# Minibinder mutations against a CopG family transcriptional regulator

The target was a CopG family transcriptional regulator from Nitrososphaerota.

Target sequence: MSSKKTSSISFRIDEEYEKVLRTIAKENKISLNTLANQIFGNYVEFEIYAKKFGTLRMSTDTLRRILNNIDEKTLIDIATRGGAQEAKEFILFKWKKITLDSVTDFIKIYFDLCGYGRCSLEKTASNIVFSVHHDLKEKGSLFLKQFLESLIKTTLEKDCDTTITEDTITISFQA

Starting binder: GEAEDLALLGRIMRRLLRREIDRSVSGDEAAARDLAAFHERDVGQSDDPAVRRVEREVLREFYAEVN

A model of the two together, with the target as the first chain:
């Protein structure tokens, strides 16, 4: 059992929503309660903040095509502003302080919920490692490299060791 | 450092609140409701006195604007 306290609430929802939600829970091999908590968590931890900054939904294919049709210098500039300015502002707004924890929590939430791919976080005694697997090709890896490096440099003043492939990025820095 | 981050936080809060006011389709009452939700959910939960001072200042400016 998690150390978090839980509470119980009841809803009436449309039967067609219930049917679909139960099917999804079964397909994902989780309980309906677990699925519902994931949906609520996504909303309260991310969506309410993201809406204030302005977001839209775009297909991965469209984003990949856009990224592959801009020159490298422009791509790097956009990614740097995204990391050093836009992400930092989001972190301050949600967590009110820049710390190792708020920055790493942001990276995990952002990558889990924005559809770039999934990240994994590994902590050792003094090192932080993020890995991201995505579907945006080489320009996607370059974009995410610059985004994350600029974010980490601006917020934590740390240099990173980064390895990229066509569909992965692994970034590490000392805690 | 911290002072720069607090100043940035204040600017972010003012920018986002103005955006909420601009998106309102009705008058001061709708803007007041959006500000209350903003305060309770987005900014108003900090134990840090410096953050709370920034929050109070932004909210005071908003109440002066809508009244």
């Amino acid at each position: 059992m998690s150390s978090k306290k839980t509470s119980s609430i009841s809803f009436r929802i449309d039967e067609e929503y219930e049917k679909v939600l139960r099917t999804i829970a079964k397909e994902n091999k989780i309980s309906l309660n677990t699925l519902a908590n994931q949906i609520f968590g996504n909303y309260v931890e991310f969506e309410i903040y993201a809406k204030k900054f302005g977001t839209l939904r775009m297909s991965t294919d469209t984003l990949r095509r856009i990224l592959n049709n801009i020159d490298e210098k422009t791509l790097i500039d956009i990614a740097t502003r995204g990391g050093a300015q836009e992400a930092k502002e989001f972190i301050l707004f949600k967590w009110k302080k820049i710390t190792l924890d708020s920055v790493t929590d942001f990276i995990k939430i952002y990558f889990d919920l924005c559809g770039y791919g999934r990240c994994s976080l590994e902590k050792t005694a003094s090192n932080i490692v993020f890995s991201v697997h995505h579907d945006l090709k080489e320009k996607g890896s370059l974009f995410l490299k610059q985004f994350l490096e600029s974010l980490i440099k601006t917020t934590l003043e740390k240099d990173c060791d980064t390895t990229i492939t066509e569909d992965t990025i692994t970034i590490s820095f000392q805690a | 450092g911290e002072a720069e981050d607090l100043a940035l936080l204040g600017r972010i809060m003012r920018r986002l609140l103005r955006r909420e006011i601009d998106r309102s389709v009705s008058g001061d009452e709708a803007a007041a409701r959006d500000l209350a939700a903003f305060h309770e959910r987005d900014v108003g939960q900090s134990d840090d006195p410096a953050v709370r001072r920034v929050e109070r200042e932004v909210l005071r400016e908003f109440y002066a604007e809508v009244n």

Every structure and every effect on binding described here came from computation, with no experiment behind it.

1. When I12R was introduced into the starting binder, our initial baseline, predicted binding was greatly weakened. I12, on the binder's first helix, had nestled against target F53, E89 and F93, and the arginine candidate could not be placed reliably. A long, charged side chain probably suited that largely aromatic patch poorly, even with a glutamate nearby.

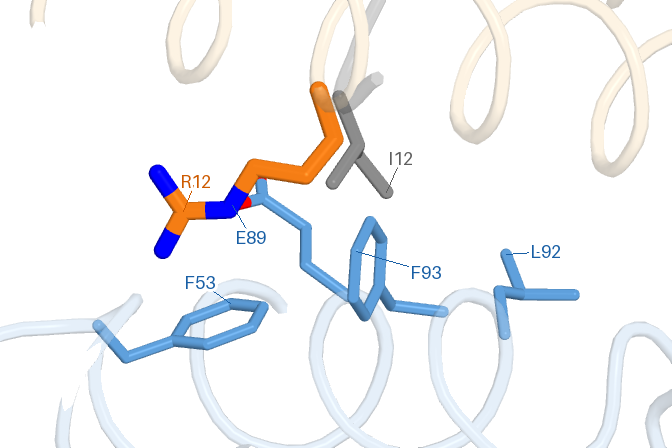
I12R beside target F53, E89, L92 and F93, with the old side chain gray, the new one orange and target residues blue. Dashes in these pictures mark polar contacts in a single prediction; the text goes by what most predictions agree on, which may be fewer bonds.

2. The L8G/D48Q candidate was predicted to bind less well. L8 in helix 1 had rested against target K88 and L92, whereas glycine only grazed L92. In a binder loop, Q48 gave up the aspartate's salt bridge to target K97. Binder D5 also traded its bridge to target K88 for contacts with K97 and I98. Either mutation could have been responsible.

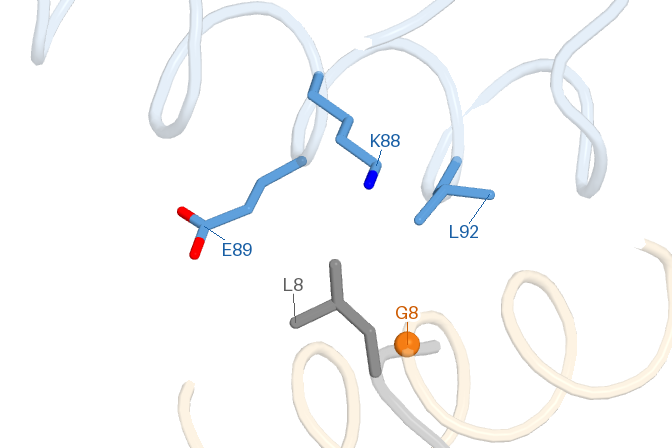
L8G with target K88, E89 and L92.

3. With E29F, the modelled interaction was essentially unaffected. Neither side chain at this loop position held a steady contact with the target. Contacts elsewhere shifted, with gains along binder helix 2 and losses along helix 1, but the baseline was kept.

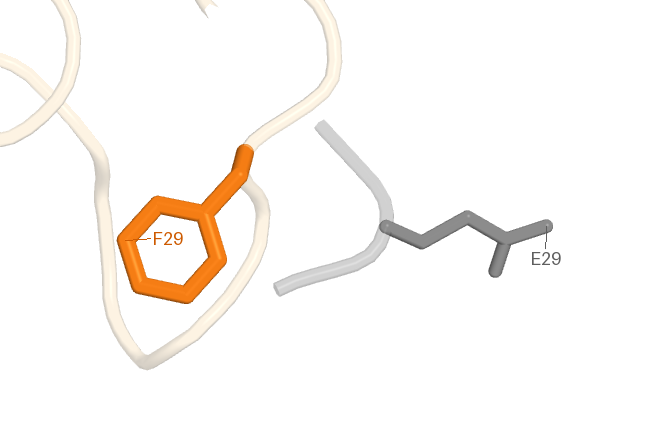
E29F, with the old binder laid onto the new pose and no target residue close enough to draw.

4. Introducing H39M and S46D together improved predicted binding. Neither original residue had engaged the target steadily. Now M39 in helix 2 lay against target F93, and D46 in the following loop against target K96. Binder L35 also reached target K52, and binder F38 reached I48 and Y49. Methionine's flexible, nonpolar chain suits an aromatic face, and an acid suits a lysine's surroundings, though their contributions could not be separated. This became the baseline.

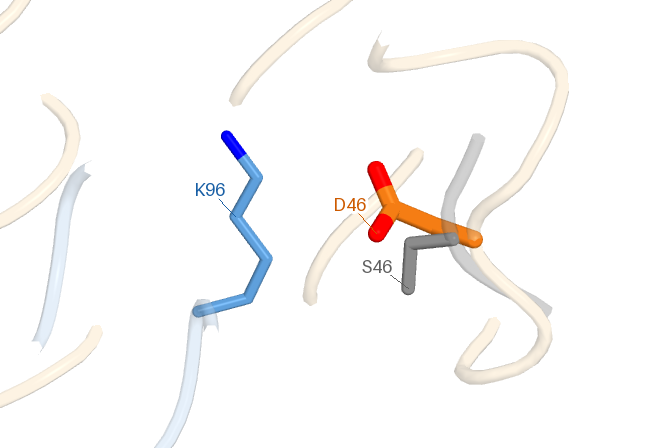
S46D with target K96.

5. The D5Y/D48A candidate was expected to bind far more weakly. D5 in helix 1 had touched target L92 and formed a salt bridge with K88. Tyrosine kept L92 and reached I98, but had no charge to offer the lysine. A48 meanwhile lost the bridge to target K97. The added nonpolar contact apparently did not make up for removing the acids.

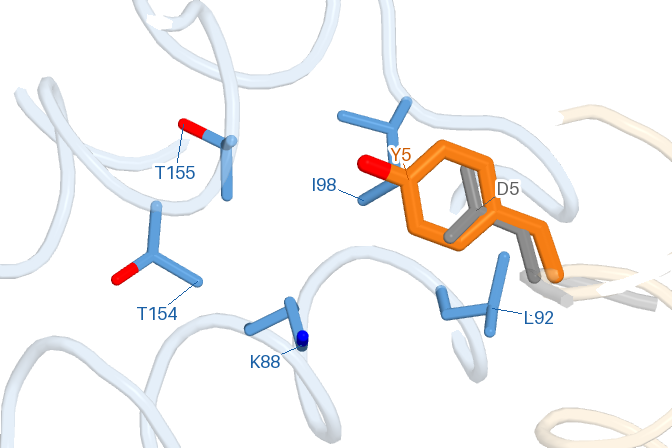
D5Y among target K88, L92, I98, T154 and T155.

6. With L9W, I12K and D42E, the modelled interaction was strongly disfavoured, and no trustworthy pose emerged. Binder L9 had only brushed target L92, F93 and K96, while D42 in helix 2 had paired with K96. I12K again put a positive charge against target F53 and F93, making it a natural suspect, although tryptophan's bulk or glutamate's extra length may also have mattered.

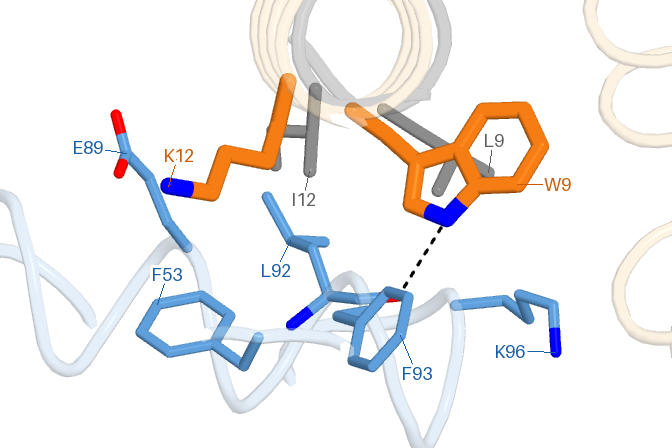
I12K and L9W with target F53, E89, L92, F93 and K96.

7. When D5I and M39A entered the baseline, predicted binding fell sharply, and the binder's placement became uncertain. Isoleucine could not reproduce D5's charge pairing with target K88, and alanine was probably too short to cover target F93 as M39 had. Both helices were altered, so the loss could not be assigned to one.

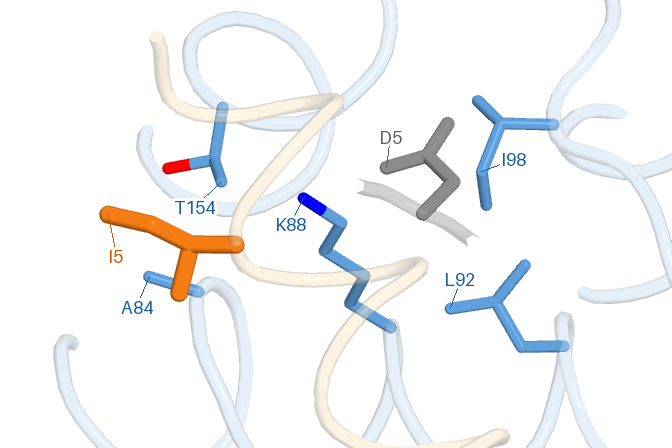
D5I laid onto the baseline's pose, near target A84, K88, L92, I98 and T154.

8. The R18Q candidate was predicted to bind about equally well. Although it sat on helix 1, position 18 made no lasting target contact as either arginine or glutamine, which probably explained why its charge was dispensable. The mutation was not carried forward.

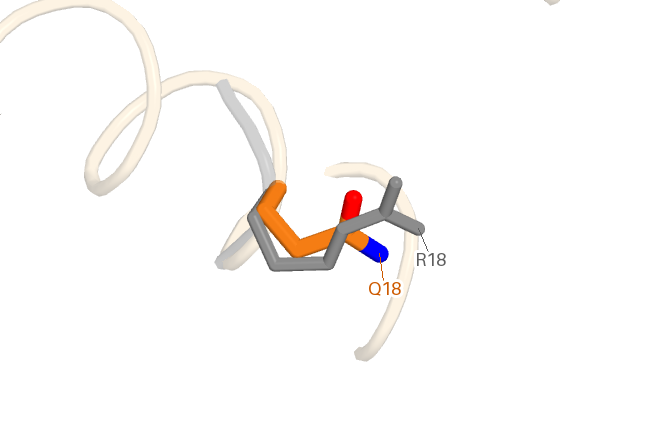
R18Q, with no target residue near enough to draw.

9. With D5G alone, the computed interaction was much less favourable. The salt bridge to target K88 vanished and contact with L92 became marginal. Farther along the helix, binder L9 gained target K96 while L16 lost K52. This showed that position 5 mattered in itself, though glycine may have loosened the helix as well as removing the charge.

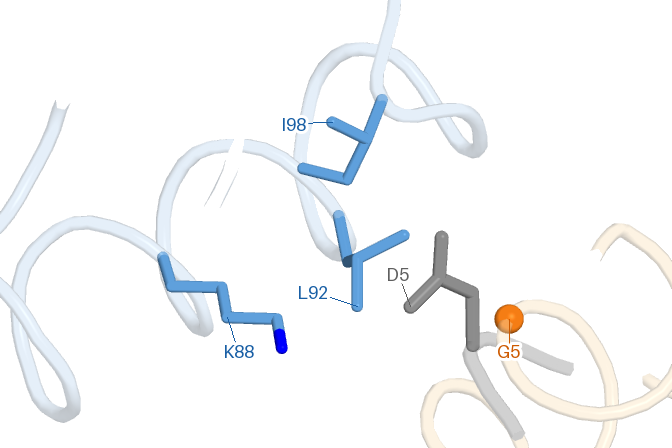
D5G with target K88, L92 and I98.

10. Introducing I12R, R15L and R19K greatly weakened predicted binding, leaving no dependable pose. Binder R15 had formed a salt bridge with target E89, which leucine cannot do, and R19 had hydrogen-bonded to the backbone of target K52 and F53. Because I12R alone had already been so damaging, this candidate said little about the other mutations.

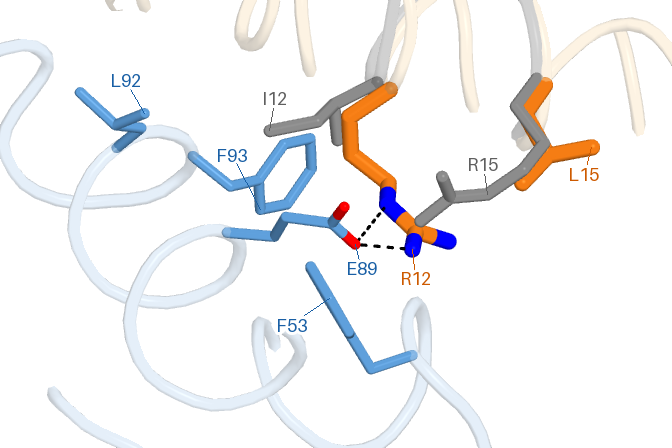
I12R and R15L with target F53, E89, L92 and F93.

11. The D5M candidate was expected to bind far worse, and could not be positioned with confidence. Methionine favours helices and might have suited target L92, yet it was no substitute for the aspartate beside K88. Taken with D5G, this suggested that the position needed a short acidic side chain.

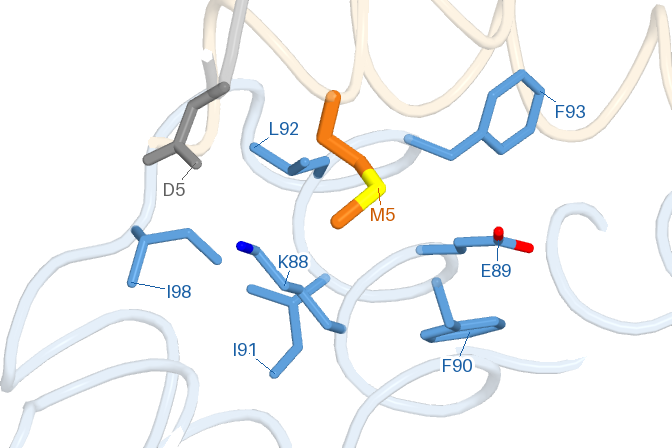
D5M laid onto the baseline's pose, near target residues including K88, E89, L92, F93 and I98.

12. With D5L, I12L and L16N, the modelled interaction was heavily disfavoured, and the pose was again unresolved. Besides removing the acid at position 5, this candidate changed the branching at 12 and made 16 polar, where leucine had lain against target K52, F53 and F93. Losing D5 may have sufficed, so whether leucine could serve at 12 remained open.

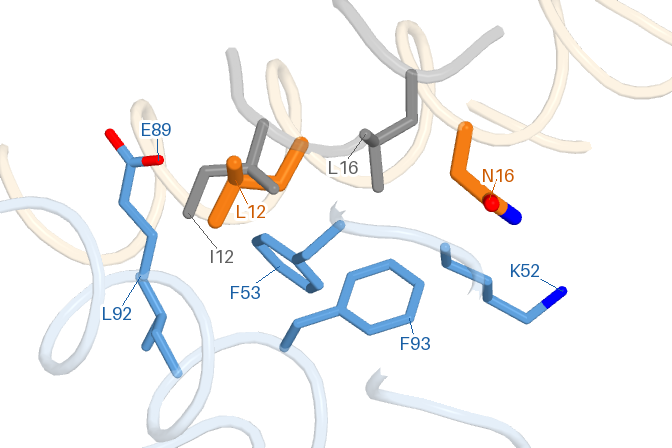
I12L and L16N with target K52, F53, E89, L92 and F93.

13. When E55A was introduced, predicted binding improved. E55 in helix 3 had formed a salt bridge with target K96. Alanine made no steady contact, and binder V43 came against that lysine instead. The bridges from binder D5 to target K88 and from D48 to K97 also disappeared, so the contacts did not readily explain the gain, and D5's value evidently went beyond that pairing. Perhaps K96, already attended by binder D42 and D46, needed no further acid. This became the baseline.

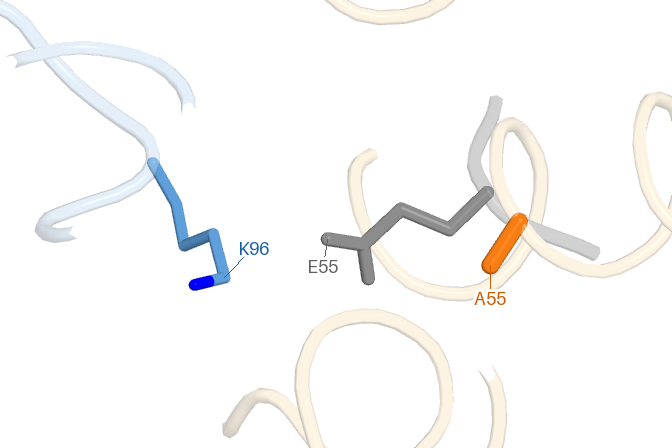
E55A with target K96.

14. The L8W candidate was predicted to bind worse. Leucine had touched both target K88 and L92, but tryptophan retained only L92. Binder D5 picked up target I98, while D46 lost K96. The large ring seemed to fit less well than leucine, nudging the binder's position.

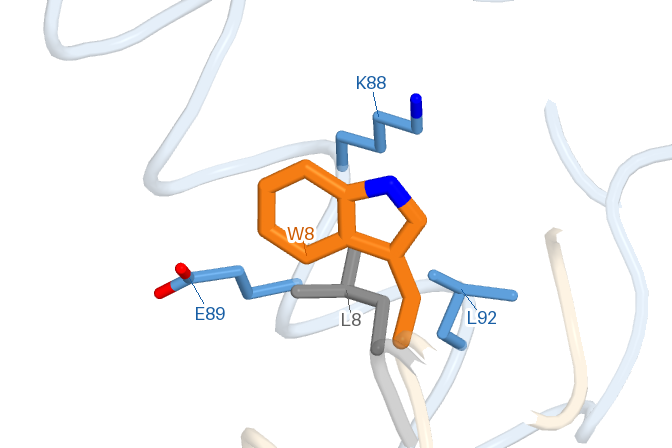
L8W with target K88, E89 and L92.

15. With F38Y, the computed interaction was less favourable. F38 in helix 2 had contacted target I48, Y49, K52 and F93, and tyrosine kept only K52 and F93. Binder D42 also lost its hydrogen bond to Y49, and the return of the D5 bridge to target K88 did not compensate. This mostly nonpolar site probably accommodated the added hydroxyl poorly.

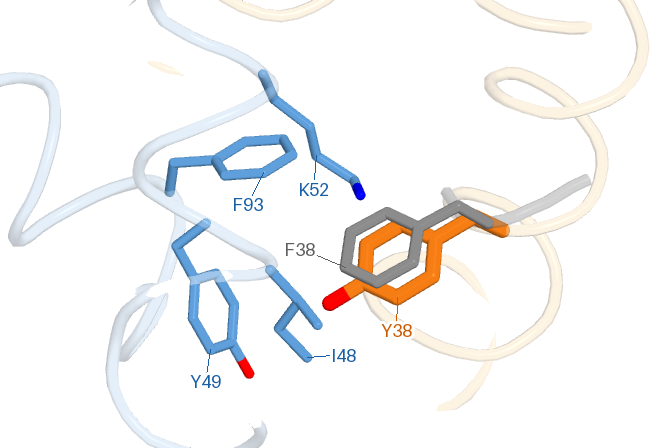
F38Y with target I48, Y49, K52 and F93.

16. Introducing S24D, V43T and D48N strengthened predicted binding. T43 in helix 2 lay against target K96 just as valine had, and loop positions 24 and 48 made no steady target contact before or after. Threonine offers valine's shape with a hydroxyl, plausibly welcome near a lysine, but the contacts did not account for the gain or single out any mutation. All three joined the baseline.

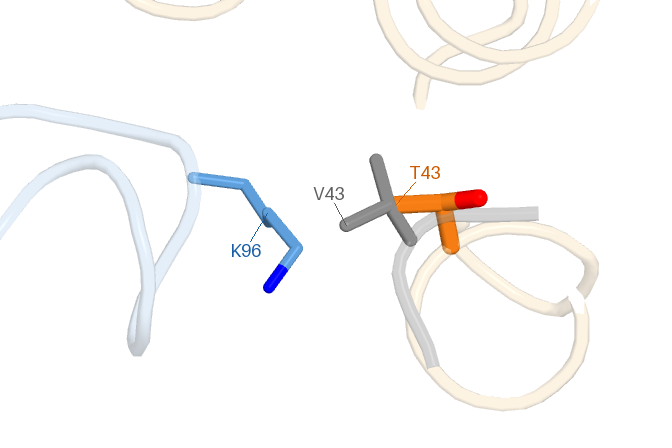
V43T with target K96.

17. The L8Y/R19K/F38N candidate was expected to bind much worse. Y8 kept leucine's contacts with target K88, E89 and L92 and added a hydrogen bond to E89. However, K19 lost arginine's hydrogen bonds to the backbone of target K52 and F53. N38 hydrogen-bonded to K52 but gave up I48, Y49 and F93. The new polar contacts apparently could not repay those losses, though no single mutation could be blamed.

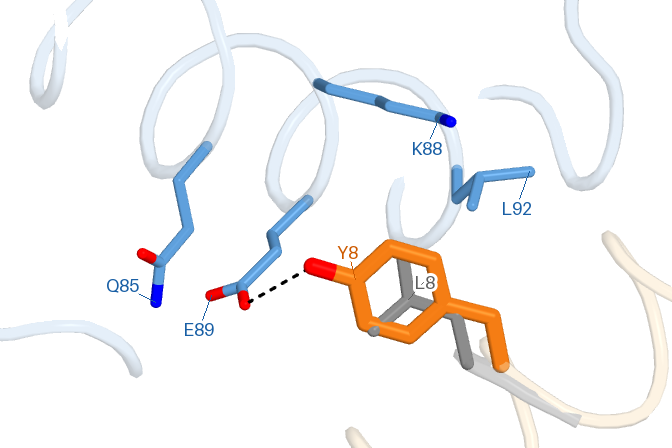
L8Y with target Q85, K88, E89 and L92.

The best design was candidate 16, carrying S24D, H39M, V43T, S46D, D48N and E55A. It had a confidently modelled interface and was predicted to bind far better than the starting binder.

Final binder: GEAEDLALLGRIMRRLLRREIDRDVSGDEAAARDLAAFMERDTGQDDNPAVRRVAREVLREFYAEVN

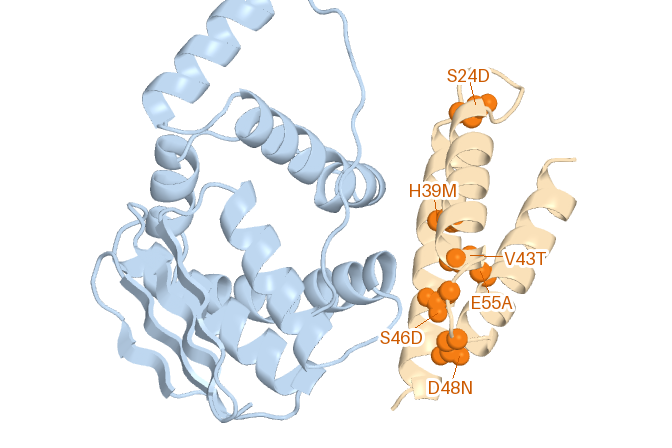
The final complex, with the target pale blue, the binder pale orange and side chains differing from the start as orange spheres.

Overall, the predictions favoured a binder that covered target F53, L92, F93, I48 and Y49 with well-fitted nonpolar side chains. Helix 1 supplied L8, I12 and L16, and helix 2 supplied F38 and M39, with L35 against target K52. Around these lay polar partners: binder D5 with target K88, R15 with E89, R19 with the backbone of K52 and F53, and D42 with Y49 and K96. Binder T43, D46 and V51 also flanked K96, where alanine at 55 was preferred to another acid.

The clearest things to avoid, judging by single mutations, were replacing the acid at binder position 5, putting a positive charge at 12, and enlarging L8 to tryptophan or F38 to tyrosine. The case for R15, L16, R19, M39 and D42 rested on contacts and combined mutations, and was less certain. Positions 18 and 29, away from the interface, tolerated the changes tried but offered no predicted gain.